The target was a bacterial CMP/dCMP-type deaminase domain-containing protein.

Target sequence: MFTETDMFYLNRSVALAAIALDKGNSPYGSVLVADTGQVLFEDHNRDGNGDDTRHPEFEIARWAATNLTADQRAISVVYTSTEHCPMCAAAHAWVGLGRIIYVTSGAEVGQWYREWGAKPTPVAKLPINRVAPDVHVEGPVPELTGQLKEIHHRYFLTL

Starting minibinder sequence: DEEEEEELKLIKEFAEELYDNGETDFATLYKKSREFVDEKKLNFSFAEVYLFVINFIYKMELKK

A model of the two together, with the target as the first chain:
């Protein structure tokens, strides 16, 4: 059972995904939250200029490594619209970030795009724990899946 | 500018009405925000309005 506070930050990540879409990017959003509940950093996907590595989870890992102590990283929480891809899962683990909570799995989002007829992506849809076995991961959050799927479908229709 | 201030006032009133009516579950907030933006033809995007609304609701819940 996710807390009311968890649901707020998850919805914030969905709103960031919608903002990414507004700006011509793939619709993904992520929020880094301190153990106190303070939002430390947030971002959305920025691949609209052709750099498919501009993932919010990766930017969070880079920012956290530069701006937080190891102890602060370890007790933080990342809320994200979609489960970390392998690149982002590795970055998260290397910088010692805390638990991850995601709305939809990478596999589920991949299934939506396959059903709509999109080309496969070049990176496998591995679960986070296949890449980073010791990271504490929670999800999916079915209550928010419909909203996220609608946002992704809108993005797909722009392709 | 003056048009932007008027739109922000409308968005705040919308969020206040949702809260006052107890319409605070996230599926409702999402749906109603989409409808509001479509109906009012705002310069603000759905995403901007939705973020405003969820932030407003969360702040009101913290005050309880």

All structures and binding changes below came from a model's prediction of each complex, not from measurement.

## Mutant 1: F26→I

The substitution F26→I, in the binder's second helix, sharply lowered predicted affinity. F26 had rested against target M7 and N11, and with isoleucine there the binder could not be placed with confidence. A shorter, branched side chain may have been unable to cover the same surface as the flat ring. The starting design remained the incumbent, the best design so far.

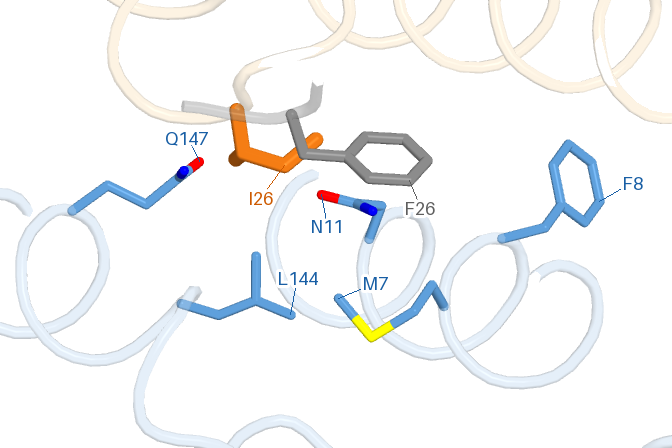
Binder F26→I near target M7, F8, N11, L144 and Q147, with the old side chain gray, the new one orange and target residues blue. Here and below, any dashes link polar atoms that lie close in one sampled model; the discussion ignores those that don't recur across predictions.

## Mutant 2: Y58→V

Y58→V, in the binder's third helix, was expected to hurt binding badly. The tyrosine had lain against target F8, whereas the valine mutant had no reliable binding position. Valine offers much less reach and surface, so the loss of contact between two aromatic side chains was a plausible cause.

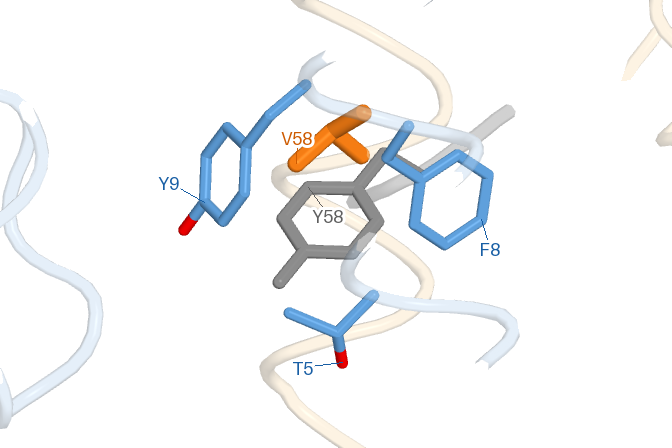
Binder Y58→V beside target T5, F8 and Y9.

## Mutant 3: S45→N

With S45→N, in the loop before the binder's third helix, predicted affinity decreased steeply. Serine had formed a hydrogen bond with target D22. Asparagine can also donate hydrogen bonds, but the mutant's placement was uncertain, suggesting that a longer amide did not fit where the small hydroxyl had.

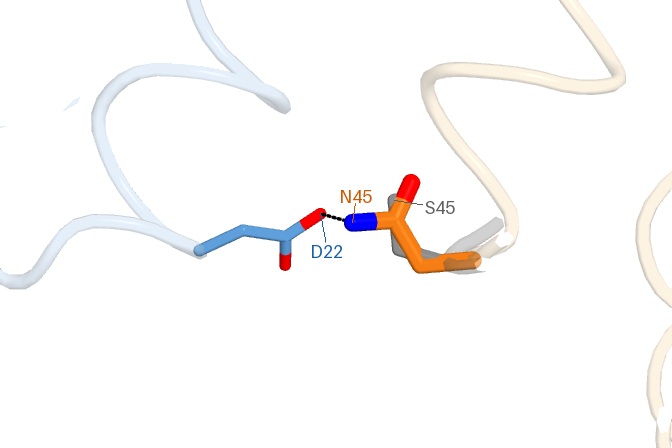
Binder S45→N next to target D22.

## Mutant 4: L51→F

Predicted affinity was lower after L51→F in the binder's third helix. Leucine had touched only target A15, while phenylalanine also reached R12, L16 and I19. The broader contact did not explain the decline, but it showed that covering more of the target need not improve a design.

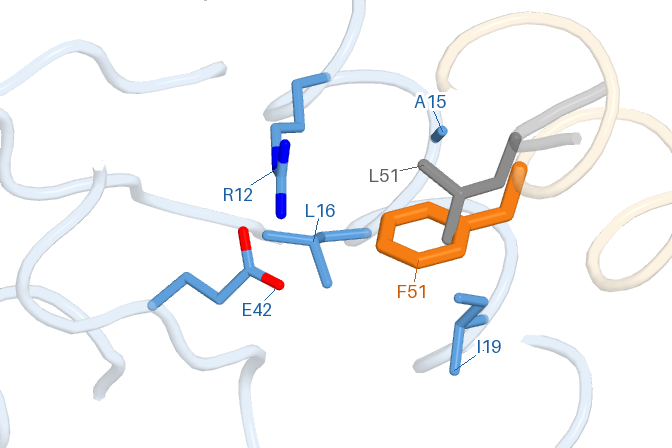
Binder L51→F among target R12, A15, L16, I19 and E42.

## Mutant 5: S45→D

The binder substitution S45→D gave far lower predicted affinity. In place of a complex with serine hydrogen-bonded to target D22, no dependable arrangement emerged. Aspartate would have brought a negative charge toward another carboxylate while removing a donor. Since neutral asparagine had also fared badly, size or geometry probably mattered as well.

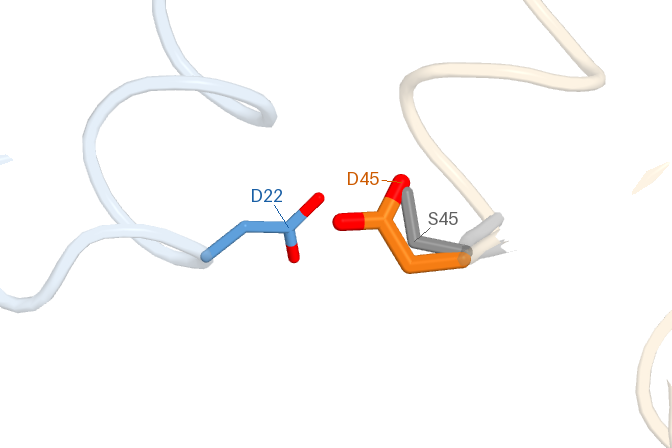
Binder S45→D near target D22, with the mutant overlaid on the incumbent's pose.

## Mutant 6: R34→Y

R34→Y, in the binder's second helix, was expected to hurt binding. Arginine had made a salt bridge with target E150 while lying against the similarly charged target R154. Tyrosine kept no consistent contact, and binder Y30 lost its hydrogen bond to target E150 and its packing with E150 and I151. The salt bridge had apparently been worth more than any repulsion between the arginines cost.

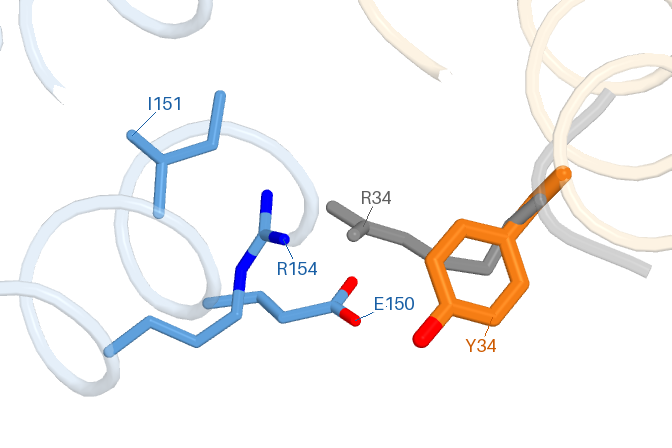
Binder R34→Y with target E150, I151 and R154.

## Mutant 7: L51→Y

Predicted affinity increased greatly with L51→Y in the binder, and this mutant became the incumbent. Where leucine had met only target A15, tyrosine lay against R12, A15, L16, I19 and E42 and formed hydrogen bonds with R12 and E42. Binder Y30 and R34 gave up some packing elsewhere.

The earlier phenylalanine made an instructive comparison, because it reached much the same surface and differed only in lacking the hydroxyl. The benefit therefore probably came from pairing a ring suited to the hydrophobic patch with a polar tip suited to the charged residues beside it.

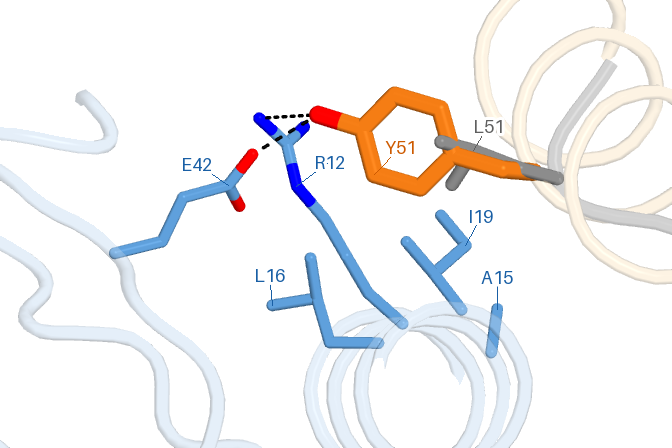
Binder L51→Y among target R12, A15, L16, I19 and E42.

## Mutant 8: A47→G

A47→G, near the start of the binder's third helix, was expected to help binding. Alanine's contacts with target A18 and I19 gave way to a hydrogen bond from the glycine backbone to target D22. Binder S45 gained packing against D22, and binder Y30 and R34 recovered theirs against target E150 and R154, respectively.

Glycine usually costs helix stability, but removing the methyl group may have let the backbone approach the carboxylate. The new incumbent carried both Y51 and G47 forward.

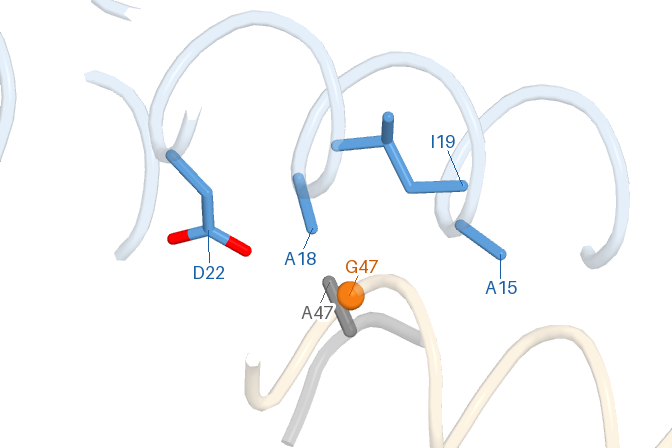
Binder A47→G beside target A15, A18, I19 and D22.

## Mutant 9: Y51→Q

The binder substitution Y51→Q caused a large decrease in predicted affinity. Glutamine touched only target A15 and I19, the hydrogen bonds to target R12 and E42 disappeared, and the binder shifted on the target. Polarity alone seemed insufficient. The rigid tyrosine ring had probably both filled the space and held its hydroxyl in position, which a flexible amide could not reproduce.

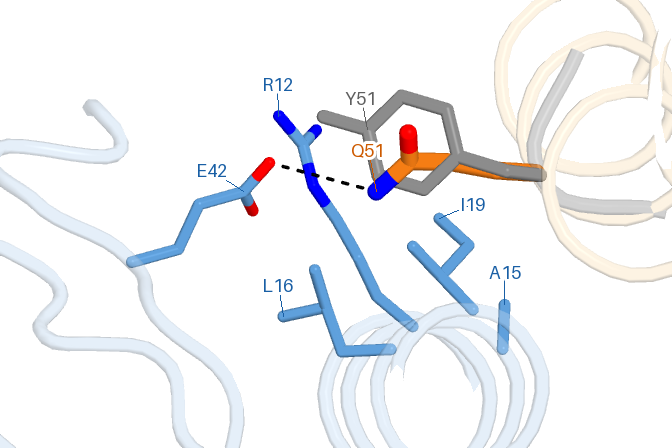
Binder Y51→Q with target R12, A15, L16, I19 and E42.

## Mutant 10: I54→F

After I54→F in the binder's third helix, predicted affinity was much lower. Phenylalanine retained isoleucine's contacts with target N11 and R12 and added F8, which binder N55 no longer touched. Binder F26 and Y30 picked up target L144 and I151, respectively. The ring may have been too bulky, although the contacts alone did not account for so large a loss.

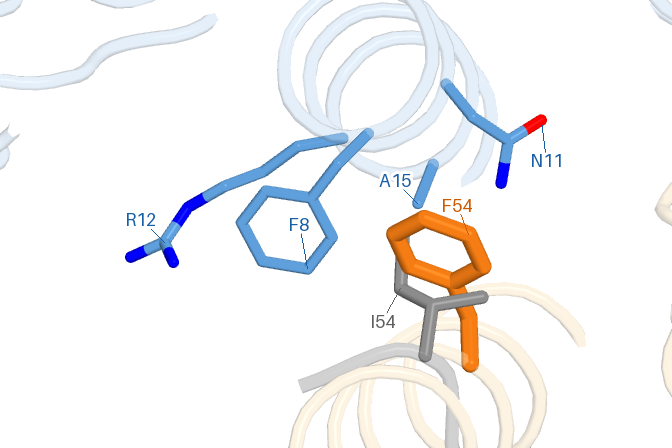
Binder I54→F near target F8, N11, R12 and A15.

## Mutant 11: Y30→F

Y30→F, in the binder's second helix, left predicted affinity about the same and was not kept. The ring still lay against target Q147 and E150 and now reached I151, but the hydrogen bond to E150 was gone. Several contacts along the binder's third helix also changed. Unlike the hydroxyl at binder position 51, this one appeared dispensable, or else the new packing made up for it.

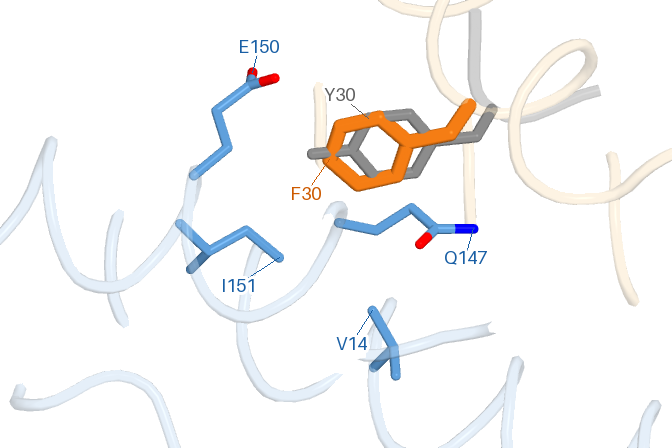
Binder Y30→F beside target V14, Q147, E150 and I151.

## Mutant 12: F26→Y

The binder substitution F26→Y was expected neither to help nor to hurt, so the incumbent stood. Its phenylalanine contacted target M7, F8 and N11, and tyrosine did the same without adding a hydrogen bond. Together with the earlier isoleucine result, this suggested that the aromatic ring was the useful feature.

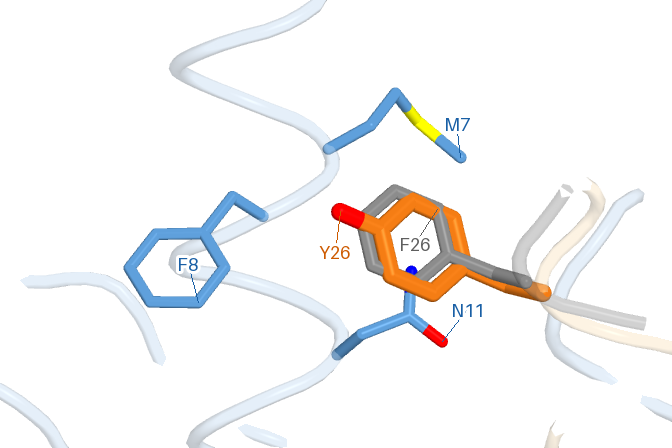
Binder F26→Y next to target M7, F8 and N11.

## Mutant 13: Y30→E

Predicted affinity decreased sharply with Y30→E in the binder. Glutamate touched target Q147 and formed a hydrogen bond with it, but lost tyrosine's packing and hydrogen bond with target E150. Because phenylalanine had managed without that bond, the likelier causes were the missing ring and a negative charge placed near E150.

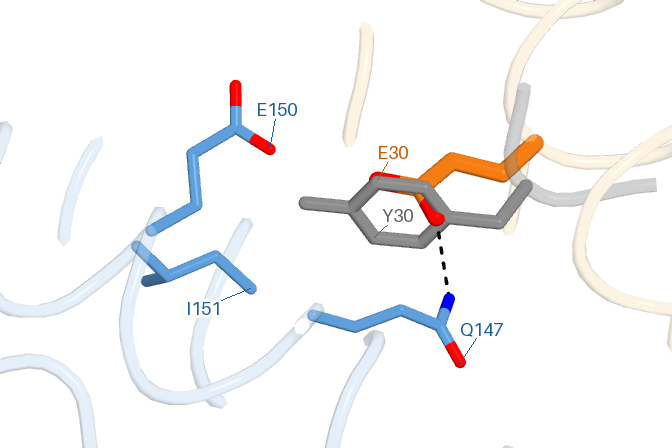
Binder Y30→E with target Q147, E150 and I151.

## Mutant 14: F46→R

F46→R, at the start of the binder's third helix, was expected to hurt binding severely. Phenylalanine had sat against target A18. Arginine instead formed a salt bridge with target E150 and lay against the positively charged target R154.

Binder E48 and Y50 gained contacts, but binder F26 lost its hold on target M7, F8 and N11. The new salt bridge apparently could not repay the loss of aromatic packing at two sites.

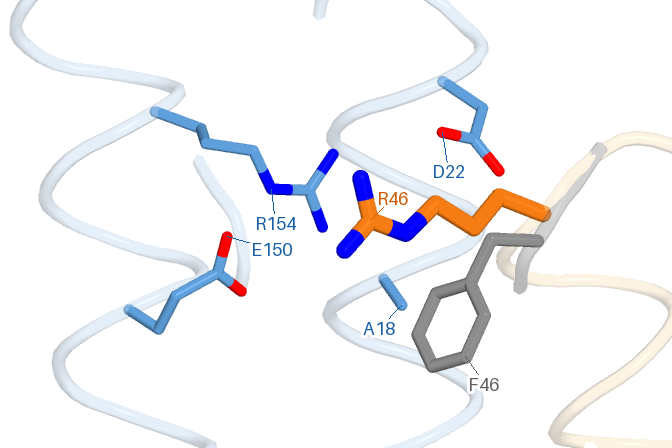
Binder F46→R with target A18, D22, E150 and R154.

## Mutant 15: I54→V

Predicted affinity was essentially unchanged by I54→V in the binder, and the incumbent kept isoleucine. Valine still touched target N11 but no longer reached R12. Binder N55 moved its packing from target F8 to R12, while binder I57 met F8 and binder Y30 met target I151. Nearby residues thus seemed able to compensate for a slightly smaller hydrophobic side chain.

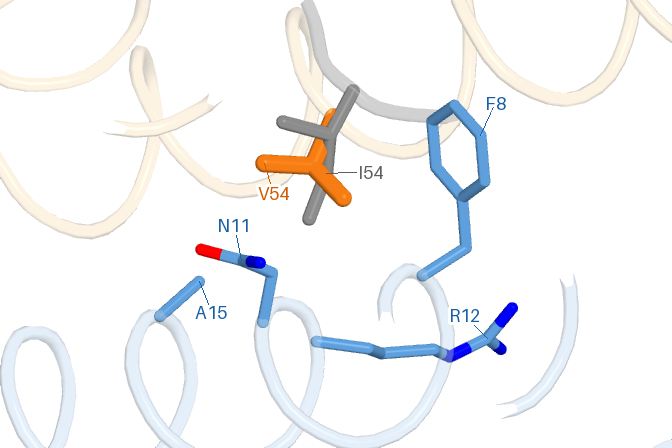
Binder I54→V near target F8, N11, R12 and A15.

## Mutant 16: I54→E

The binder carrying I54→E had far lower predicted affinity than the incumbent. Glutamate contacted target F8 as well as isoleucine's partners N11 and R12, yet formed no salt bridge with R12. Partly burying a charge without a partner was a likely cost. Binder E61 also came near target E4, another acidic residue, which may have added repulsion.

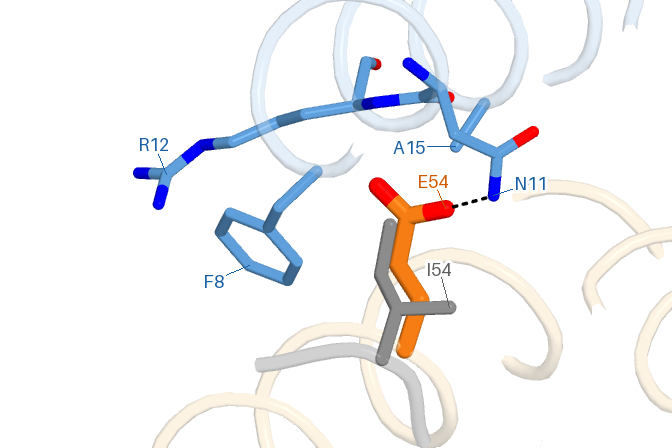
Binder I54→E among target F8, N11, R12 and A15.

## Mutant 17: I54→L

I54→L in the binder made no appreciable difference to predicted affinity and was not carried forward. Like valine, leucine kept the contact with target N11 and lost the one with R12. Across the substitutions at this position, a modest aliphatic side chain appeared to matter more than its exact branching.

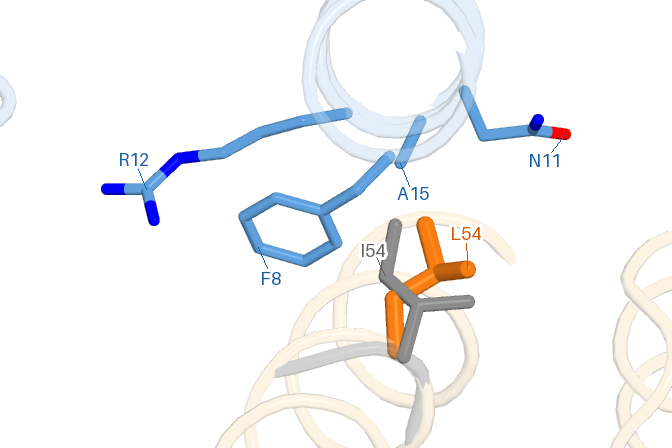
Binder I54→L beside target F8, N11, R12 and A15.

## Mutant 18: F46→K

With F46→K in the binder, predicted affinity dropped steeply. Lysine gave up the ring's contact with target A18 and only grazed D22. Binder F26 lost target M7, and binder Y30 lost both its packing and its hydrogen bond with target E150. Both positively charged replacements had disturbed the second helix's contacts, suggesting that F46 helped to seat that part of the binder.

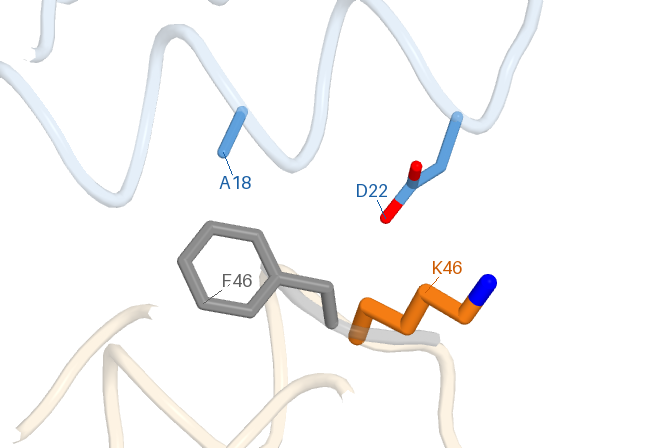
Binder F46→K near target A18 and D22.

## The resulting design

The best design overall was mutant 8, which combined L51→Y and A47→G. Its predicted affinity was far higher than that of the starting design, and its interface was modelled with confidence.

Final minibinder sequence: DEEEEEELKLIKEFAEELYDNGETDFATLYKKSREFVDEKKLNFSFGEVYYFVINFIYKMELKK

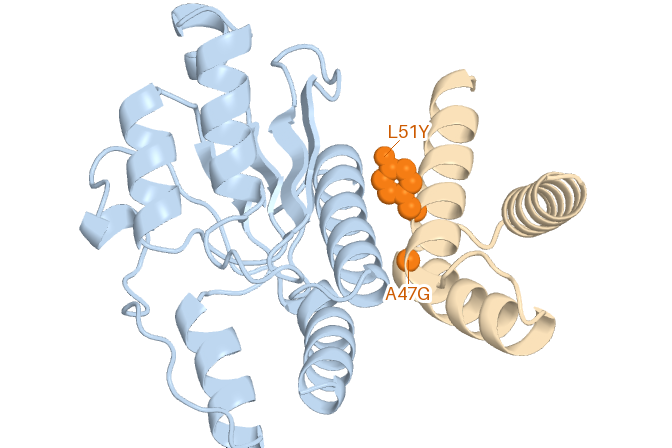
The whole final complex, with the target pale blue, the binder pale orange and the substituted binder positions 47 and 51 as orange spheres.

## What this target wanted from a binder

The predictions favored a binder that covered the target's helical surface from M7 to D22 and reached across to Q147, E150 and R154. The largest gain came from tyrosine at binder position 51, which lay over target A15, L16 and I19 and hydrogen-bonded to R12 and E42. Facing target D22, they favored small residues able to donate hydrogen bonds: serine at binder position 45 and glycine, through its backbone, at 47.

Aromatic side chains were preferred at binder positions 26, 30, 46 and 58, with phenylalanine and tyrosine about equal at the first two. Position 54 suited isoleucine, leucine or valine, and arginine at 34 supplied a salt bridge to target E150. Binder Y50 and N55 formed hydrogen bonds with target N11 and R12, respectively, but neither was varied, so their importance remained untested.

The predictions disfavored trading the binder's rings for smaller branched side chains at 26 and 58, or for a positive charge at 46. They also argued against acidic residues at 30, 45 and 54, asparagine at 45, tyrosine at 34 and a bulky ring at 54. At binder position 51, neither a bare ring nor a flexible polar side chain matched tyrosine, which offered packing and hydrogen bonding together.